# Mutating a nanobody against glutaredoxin

The target, glutaredoxin: MKQALVYSNGSQECERAKMVLEACGQEVREFLLGADFSDRQFRAEFGSEAEYPQVAIGLNHRGTLKETLKFMSDTGMFV

The starting nanobody, numbered sequentially rather than by an antibody scheme: DVQLQASGGGSVQAGGSLRLSCVASQNISDMFLIGWYRQVPGSQRERVALIADDYPFYAGSVEGRFTISRDNAKNSIYLQMNNLKPEDSAVYYCRATGSGSYWGQGTQVTVSS

This is the structural model for those sequences.
Amino acid sequence: MKQALVYSNGSQECERAKMVLEACGQEVREFLLGADFSDRQFRAEFGSEAEYPQVAIGLNHRGTLKETLKFMSDTGMFV
Amino acid sequence: DVQLQASGGGSVQAGGSLRLSCVASQNISDMFLIGWYRQVPGSQRERVALIADDYPFYAGSVEGRFTISRDNAKNSIYLQMNNLKPEDSAVYYCRATGSGSYWGQGTQVTVSS
Repeated sequence: MKQALVYSNGSQECERAKMVLEACGQEVREFLLGADFSDRQFRAEFGSEAEYPQVAIGLNHRGTLKETLKFMSDTGMFV
Repeated sequence: DVQLQASGGGSVQAGGSLRLSCVASQNISDMFLIGWYRQVPGSQRERVALIADDYPFYAGSVEGRFTISRDNAKNSIYLQMNNLKPEDSAVYYCRATGSGSYWGQGTQVTVSS
């Protein structure tokens, strides 16, 4: 069973990422900055200049909201 | 708060076309997620087409035949339906989601073979 993972700082962009993933039929697991991970861990995983949110689908990192939308659109990910 | 008025439904022969319109009572340019759903009596409402930001998404059953669009200047959401099939018969509902989520009243589409 695949999940979409959202690394979130609680911003509007993070909420929109969850919203679109759910609307396209993905099961979403949200990780919250401070509660589930630190900024240092985030930067170690995604890079020093990474922006919120970061999204992974299954075992594959997809990136920011915009990058994820493009991937989903290009692959027809709509269940 | 925001009211959505759906129109454009009707009866058409299989293979025909219809264009659904959905007009909002106020500006919808800030609505991140917009779309069309459909429902046959006795069944759950199903997703047909969505626009998230500028990216459209389509159910597999309608891809290549239906086109969703929006015109922010007219506060409108559209669904162009081509090559219609009897299984496309349903009540079609528009939806717009931003800070809140709003539904249109529905418009009936009936496709006869």

Every structure and outcome here is a computational prediction; none is measured.

## Step 1: Y55->R and F57->V

Predicted affinity for the target after Y55->R and F57->V is reduced. Both aromatics belong to the binder's CDR2. Y55 lies against target L69, K70 and S73, while F57 spans C24, L69, M72, S73 and F78. The variant cannot be placed reliably, perhaps because a flexible arginine and a short valine cover this largely nonpolar surface poorly.

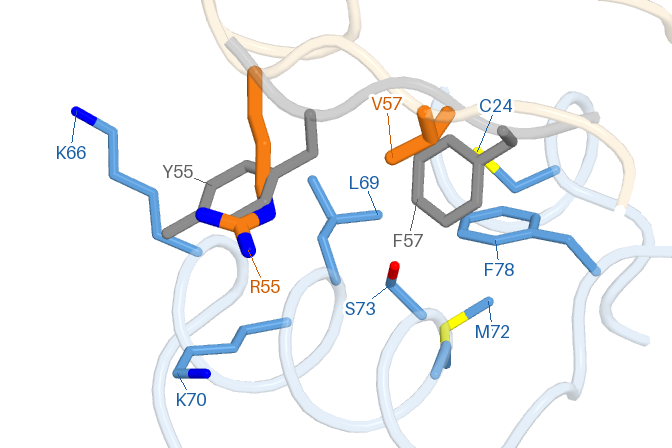
Binder F57->V and Y55->R near target L69, M72 and F78, with old side chains gray, new ones orange and target residues blue. These views use one predicted model apiece and draw its polar contacts as dashes; only those that persist from model to model count as bonds in the text.

## Step 2: Y55->A and Y58->S

Y55->A and Y58->S on the binder send predicted binding far below the template, still the starting design. No convincing complex emerges. Y58 only grazes target F78, so I suspect the loss of Y55 from L69, K70 and S73, although Y58 could also support the loop's shape.

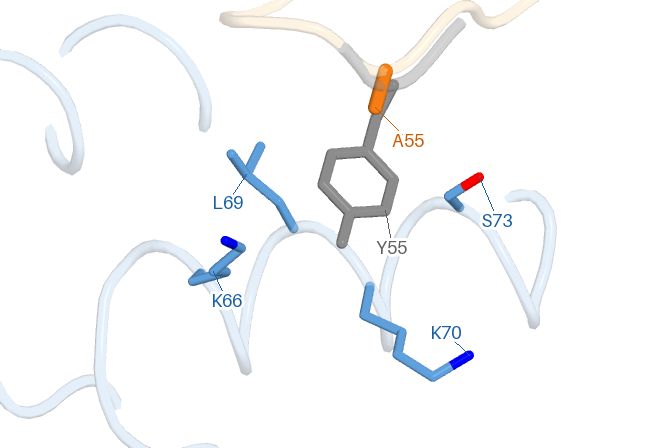
Y55->A overlaid on the template's pose, beside target L69, K70 and S73.

## Step 3: F32->Y and L50->F

My read on F32->Y and L50->F is probably no real difference in predicted affinity. The pose shifts, and CDR1 residue 32 keeps target R16 while trading L65 and L69 for M19 and V20. In CDR2, residue 50 keeps target F78 but loses A23. Binder D53 gains a salt bridge to target R16, while binder F57 leaves C24. Gains and losses seem to cancel, and the template stays.

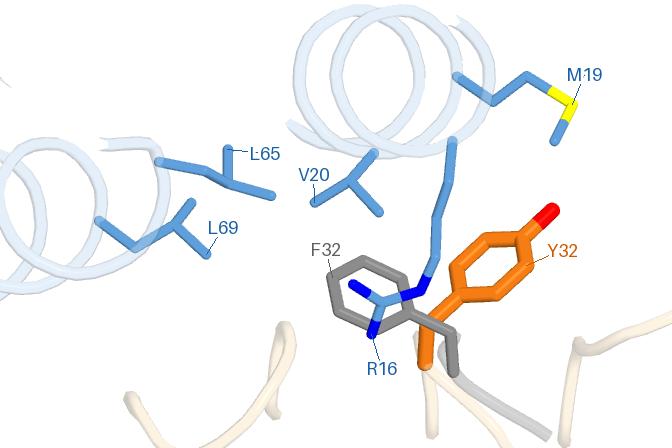
F32->Y among target R16, M19, V20, L65 and L69.

## Step 4: A59->Y and G100->R

Against the target, A59->Y and G100->R make for a better predicted binder, and this becomes the template. In CDR2, A59 touches only target F78. Tyrosine keeps that contact, reaches C24 and hydrogen-bonds to its backbone, a good use of a ring with a polar tip. CDR3 residue 100 has no persistent contact before or after. That points to Y59, though the pair is never separated.

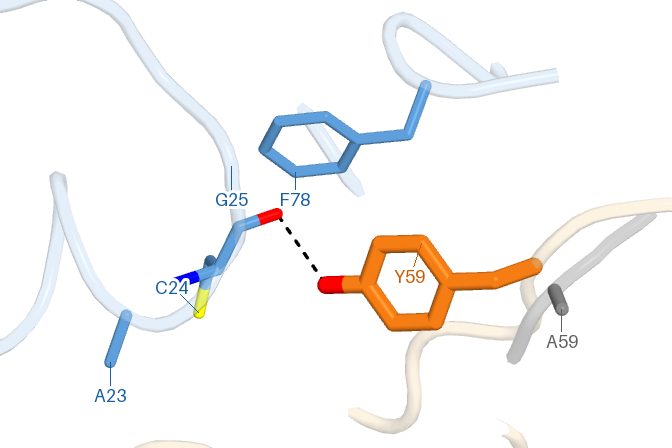
A59->Y beside target A23, C24, G25 and F78.

## Step 5: D53->N and Y59->S

Should the binder carry D53->N and Y59->S, its affinity is predicted to fall sharply, and its placement becomes uncertain. Serine keeps a hydroxyl but probably lacks the reach for target C24 and F78. Yet the start manages with alanine here, so neutralizing CDR2's D53, which brushes target K66 and L69, may matter too.

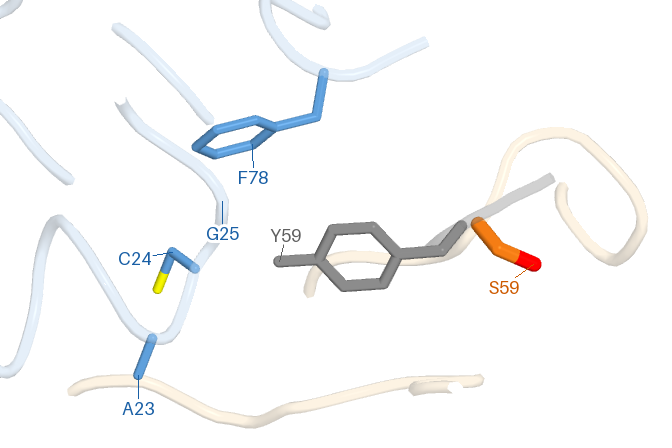
Y59->S overlaid on the template's pose, near target C24 and F78.

## Step 6: Y55->Q and F57->I

Given Y55->Q and F57->I, the variant is expected to fall far short of the template in binding. Again both rings over target L69 and S73 are gone, and no dependable pose remains. Isoleucine is hydrophobic but branched, so the patch from target C24 to F78 may need a broad, flat face as well as a greasy one.

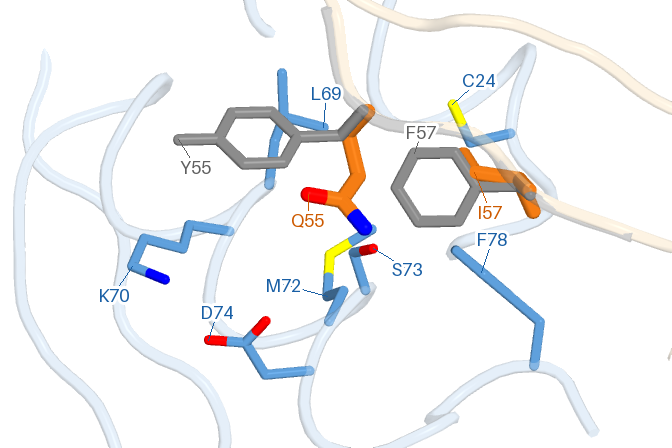
F57->I and Y55->Q overlaid on the template's pose, by target C24, L69, K70, M72 and F78.

## Step 7: F57->N

Predicted affinity after F57->N is greatly reduced, with no well-defined binding mode. This lone mutation shows that the design depends on F57 even with Y55 intact. A small polar amide would be costly to bury against target C24, L69, M72 and F78, and would cover less of them.

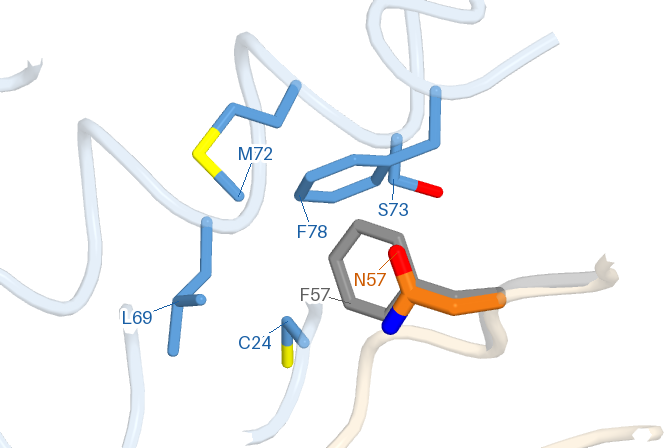
F57->N overlaid on the template's pose, among target C24, L69, M72, S73 and F78.

## Step 8: F32->L and P56->A

With F32->L and P56->A on the binder, modelled binding goes up, and both are carried forward. Leucine meets the same target residues as phenylalanine: R16, M19 and V20. In CDR2, P56 skims target S73, while alanine has no consistent contact.

The pose shifts, bringing binder L33 onto target C24 and binder L50 and A52 onto F78, while binder Y55 leaves K70 and S73. A smaller residue 32 or a more flexible CDR2 could allow this reseating; I cannot tell which.

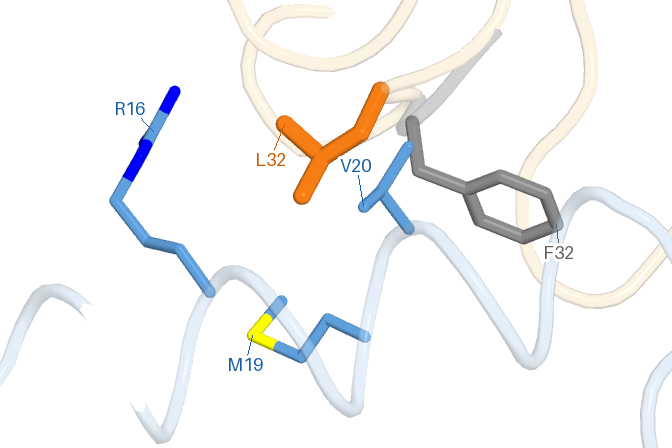
F32->L against target R16, M19 and V20, with the earlier binder overlaid on the new pose.

## Step 9: L33->P and Y55->K

I read L33->P and Y55->K as probably no real change in predicted affinity. The pose, however, is different. CDR1 residue 33 leaves target A23 and C24 for F31, and residue 55 leaves K66 and L69 to form a salt bridge with target D36. The tie therefore says little about whether the original site tolerates either mutation, and neither is kept.

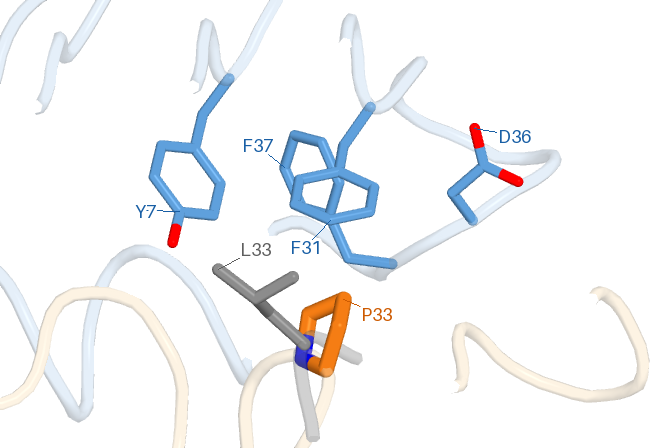
L33->P near target Y7, F31, D36 and F37, with the earlier binder overlaid on the new pose.

## Step 10: L32->W and Y59->E

L32->W and Y59->E make for a much worse predicted binder, one that finds no settled position. Tryptophan may be too bulky where leucine rests on target R16, M19 and V20. Glutamate replaces a tyrosine that hydrogen-bonds to target S73 in this template, and brings charge near a largely nonpolar surface. Either could be responsible.

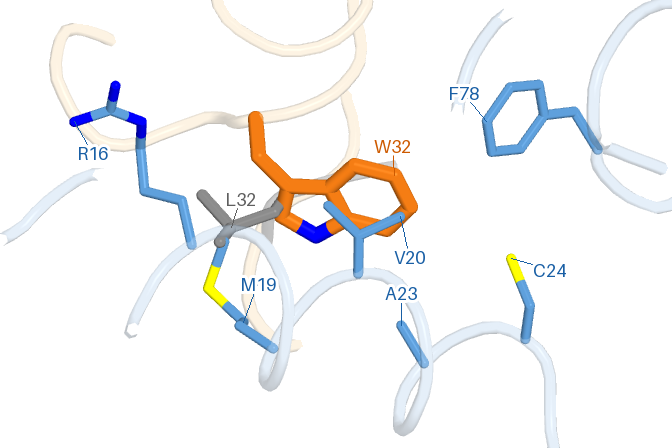
L32->W beside target R16, M19, V20 and A23.

## Step 11: L32->A and D53->Y

If the binder carries L32->A and D53->Y, its computed affinity holds about steady. Alanine keeps only target V20, losing R16 and M19. Tyrosine gives up D53's salt bridge to target R16, but lies against R16 and V20 and hydrogen-bonds to the R16 backbone. Binder D54 takes over the salt bridge, so compensation plausibly explains the tie. The template is unchanged.

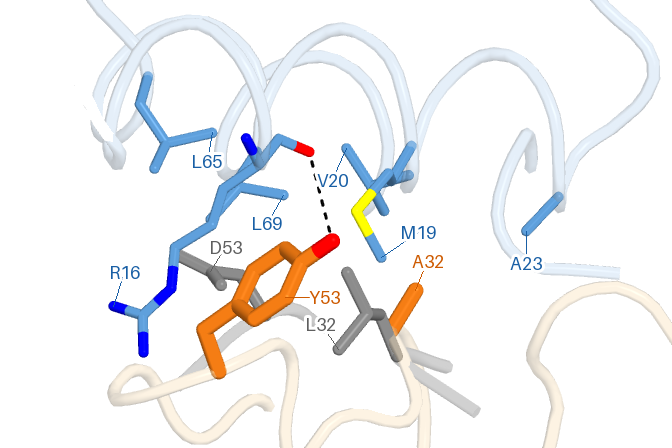
D53->Y and L32->A around target R16, M19 and V20.

## Step 12: T97->R and G98->D

Given T97->R and G98->D in CDR3, the variant is expected to surpass the template in binding, and it takes over. Residue 97 moves from target A23 to M19, where arginine's long aliphatic stem can offer a nonpolar contact. Residue 98 stays peripheral, grazing A23 before and M19 after.

The pose shifts too. Binder D53 and D54 form salt bridges with target K66, and framework R47 regains a hydrogen bond to the target's A23 backbone. The benefit may lie in these indirect changes, and neither mutation can claim it alone.

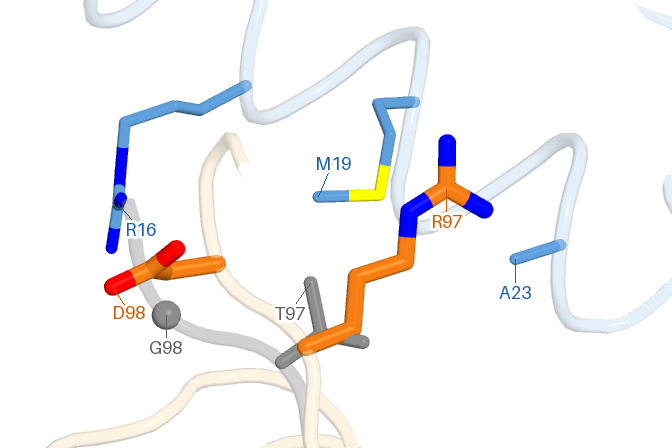
T97->R and G98->D near target R16, M19 and A23, with the earlier binder overlaid on the new pose.

## Step 13: L32->F and L33->H

After L32->F and L33->H, predicted affinity is much lower and the docking unreliable. L32 sits on target R16 and V20, while L33 lightly contacts M19, A23 and C24. Phenylalanine serves at 32 in earlier templates, so I suspect the polar histidine beside this nonpolar stretch, or crowding from adjacent rings.

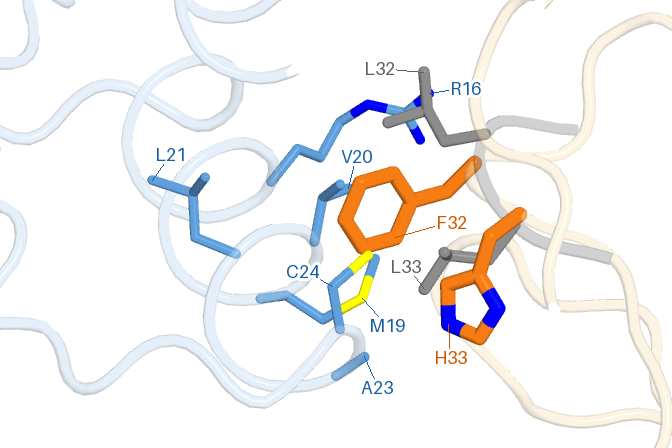
L32->F and L33->H overlaid on the template's pose, along target R16, M19, V20 and A23.

## Step 14: L32->F and F57->N

L32->F and F57->N on the binder take predicted binding far below the template, leaving no trustworthy pose. Asparagine removes the ring from target C24, L69, M72 and S73. Since F57->N alone does comparable damage in step 7, we learn little about restoring phenylalanine beside target R16 and V20.

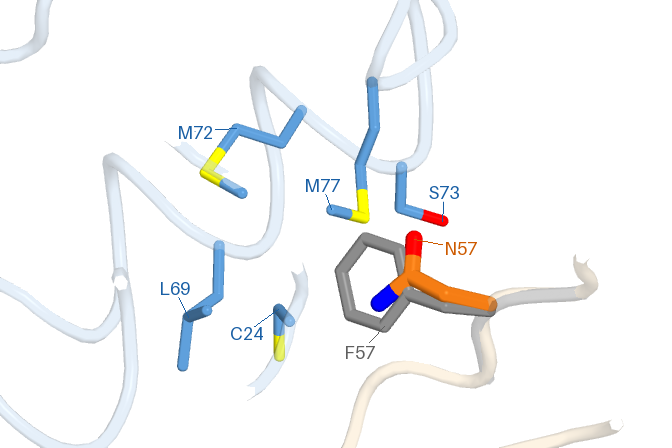
F57->N overlaid on the template's pose, near target C24, L69, M72 and S73.

## Step 15: L33->V

My read on L33->V is a probable gain in predicted affinity, and it joins the template. Leucine only brushes target M19, A23 and C24, whereas valine settles against V20 and A23. Binder L32 also recovers target M19, and binder D53 adds contact with K66. The mutation stands alone, so the credit is clear; the shorter side chain probably lets CDR1 sit more snugly against the helix.

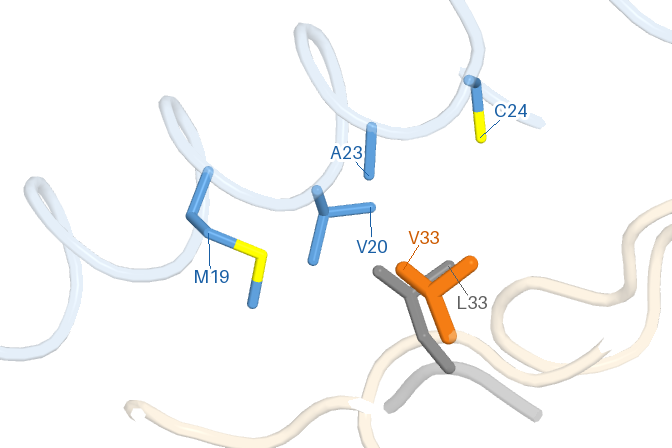
L33->V beside target M19, V20, A23 and C24.

## Step 16: Y55->R and Y59->G

Against the target, Y55->R and Y59->G make for a far weaker predicted binder. Arginine keeps target L69 and K70 but loses S73, and puts positive charge near K66 and K70. Glycine loses the contact and backbone hydrogen bond with target C24, and scarcely reaches F78. Binder R47 moves toward target F78 and V79, apparently without making up for the missing tyrosines.

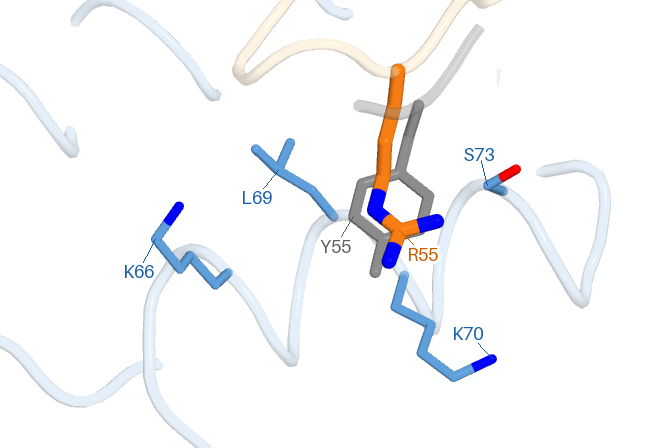
Y55->R near target K66, L69, K70 and S73.

## Step 17: F57->R and R97->T

Should the binder carry F57->R and R97->T, its affinity is expected to drop steeply, and the complex cannot be modelled with confidence. Threonine replaces the arginine resting on target M19, but earlier templates tolerate it. The likelier cause is a charged group replacing F57 among target C24, L69, M72 and F78.

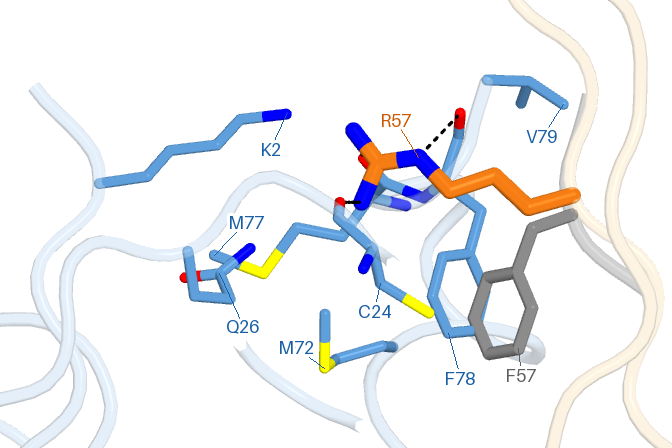
F57->R near target C24, M72, M77 and F78.

## What glutaredoxin wants from a binder

The best design is the template from step 15: DVQLQASGGGSVQAGGSLRLSCVASQNISDMLVIGWYRQVPGSQRERVALIADDYAFYYGSVEGRFTISRDNAKNSIYLQMNNLKPEDSAVYYCRARDSRSYWGQGTQVTVSS

It carries F32->L, L33->V, P56->A, A59->Y, T97->R, G98->D and G100->R. It is predicted to bind far better than the start, with a confidently modelled interface.

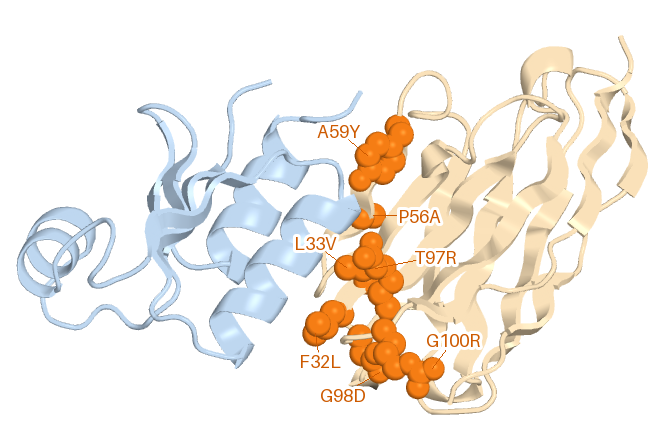
The final complex, with the target pale blue, the binder pale orange and side chains that differ from the start as orange spheres.

The predictions favor an aromatic CDR2. Binder F57 covers target C24, L69, M72, S73 and F78, and every variant replacing it fares worse. Binder Y55 lies along target L69, K70 and S73, while Y59 pairs contact with F78 and a hydrogen bond to the C24 backbone. The case for these tyrosines is less direct, since neither is mutated alone.

Along target R16, M19, V20 and A23, the models favor modest aliphatic side chains, leucine at binder 32 and especially valine at 33, with binder R97 beside M19. Polar partners complete the interface: binder D53 pairs with target K66, and binder R47 hydrogen-bonds to the backbone of E22 and A23.

The predictions argue against small, branched or charged replacements for binder F57, and against giving up the rings at 55 and 59. More tentatively, they disfavor tryptophan at 32 and histidine at 33.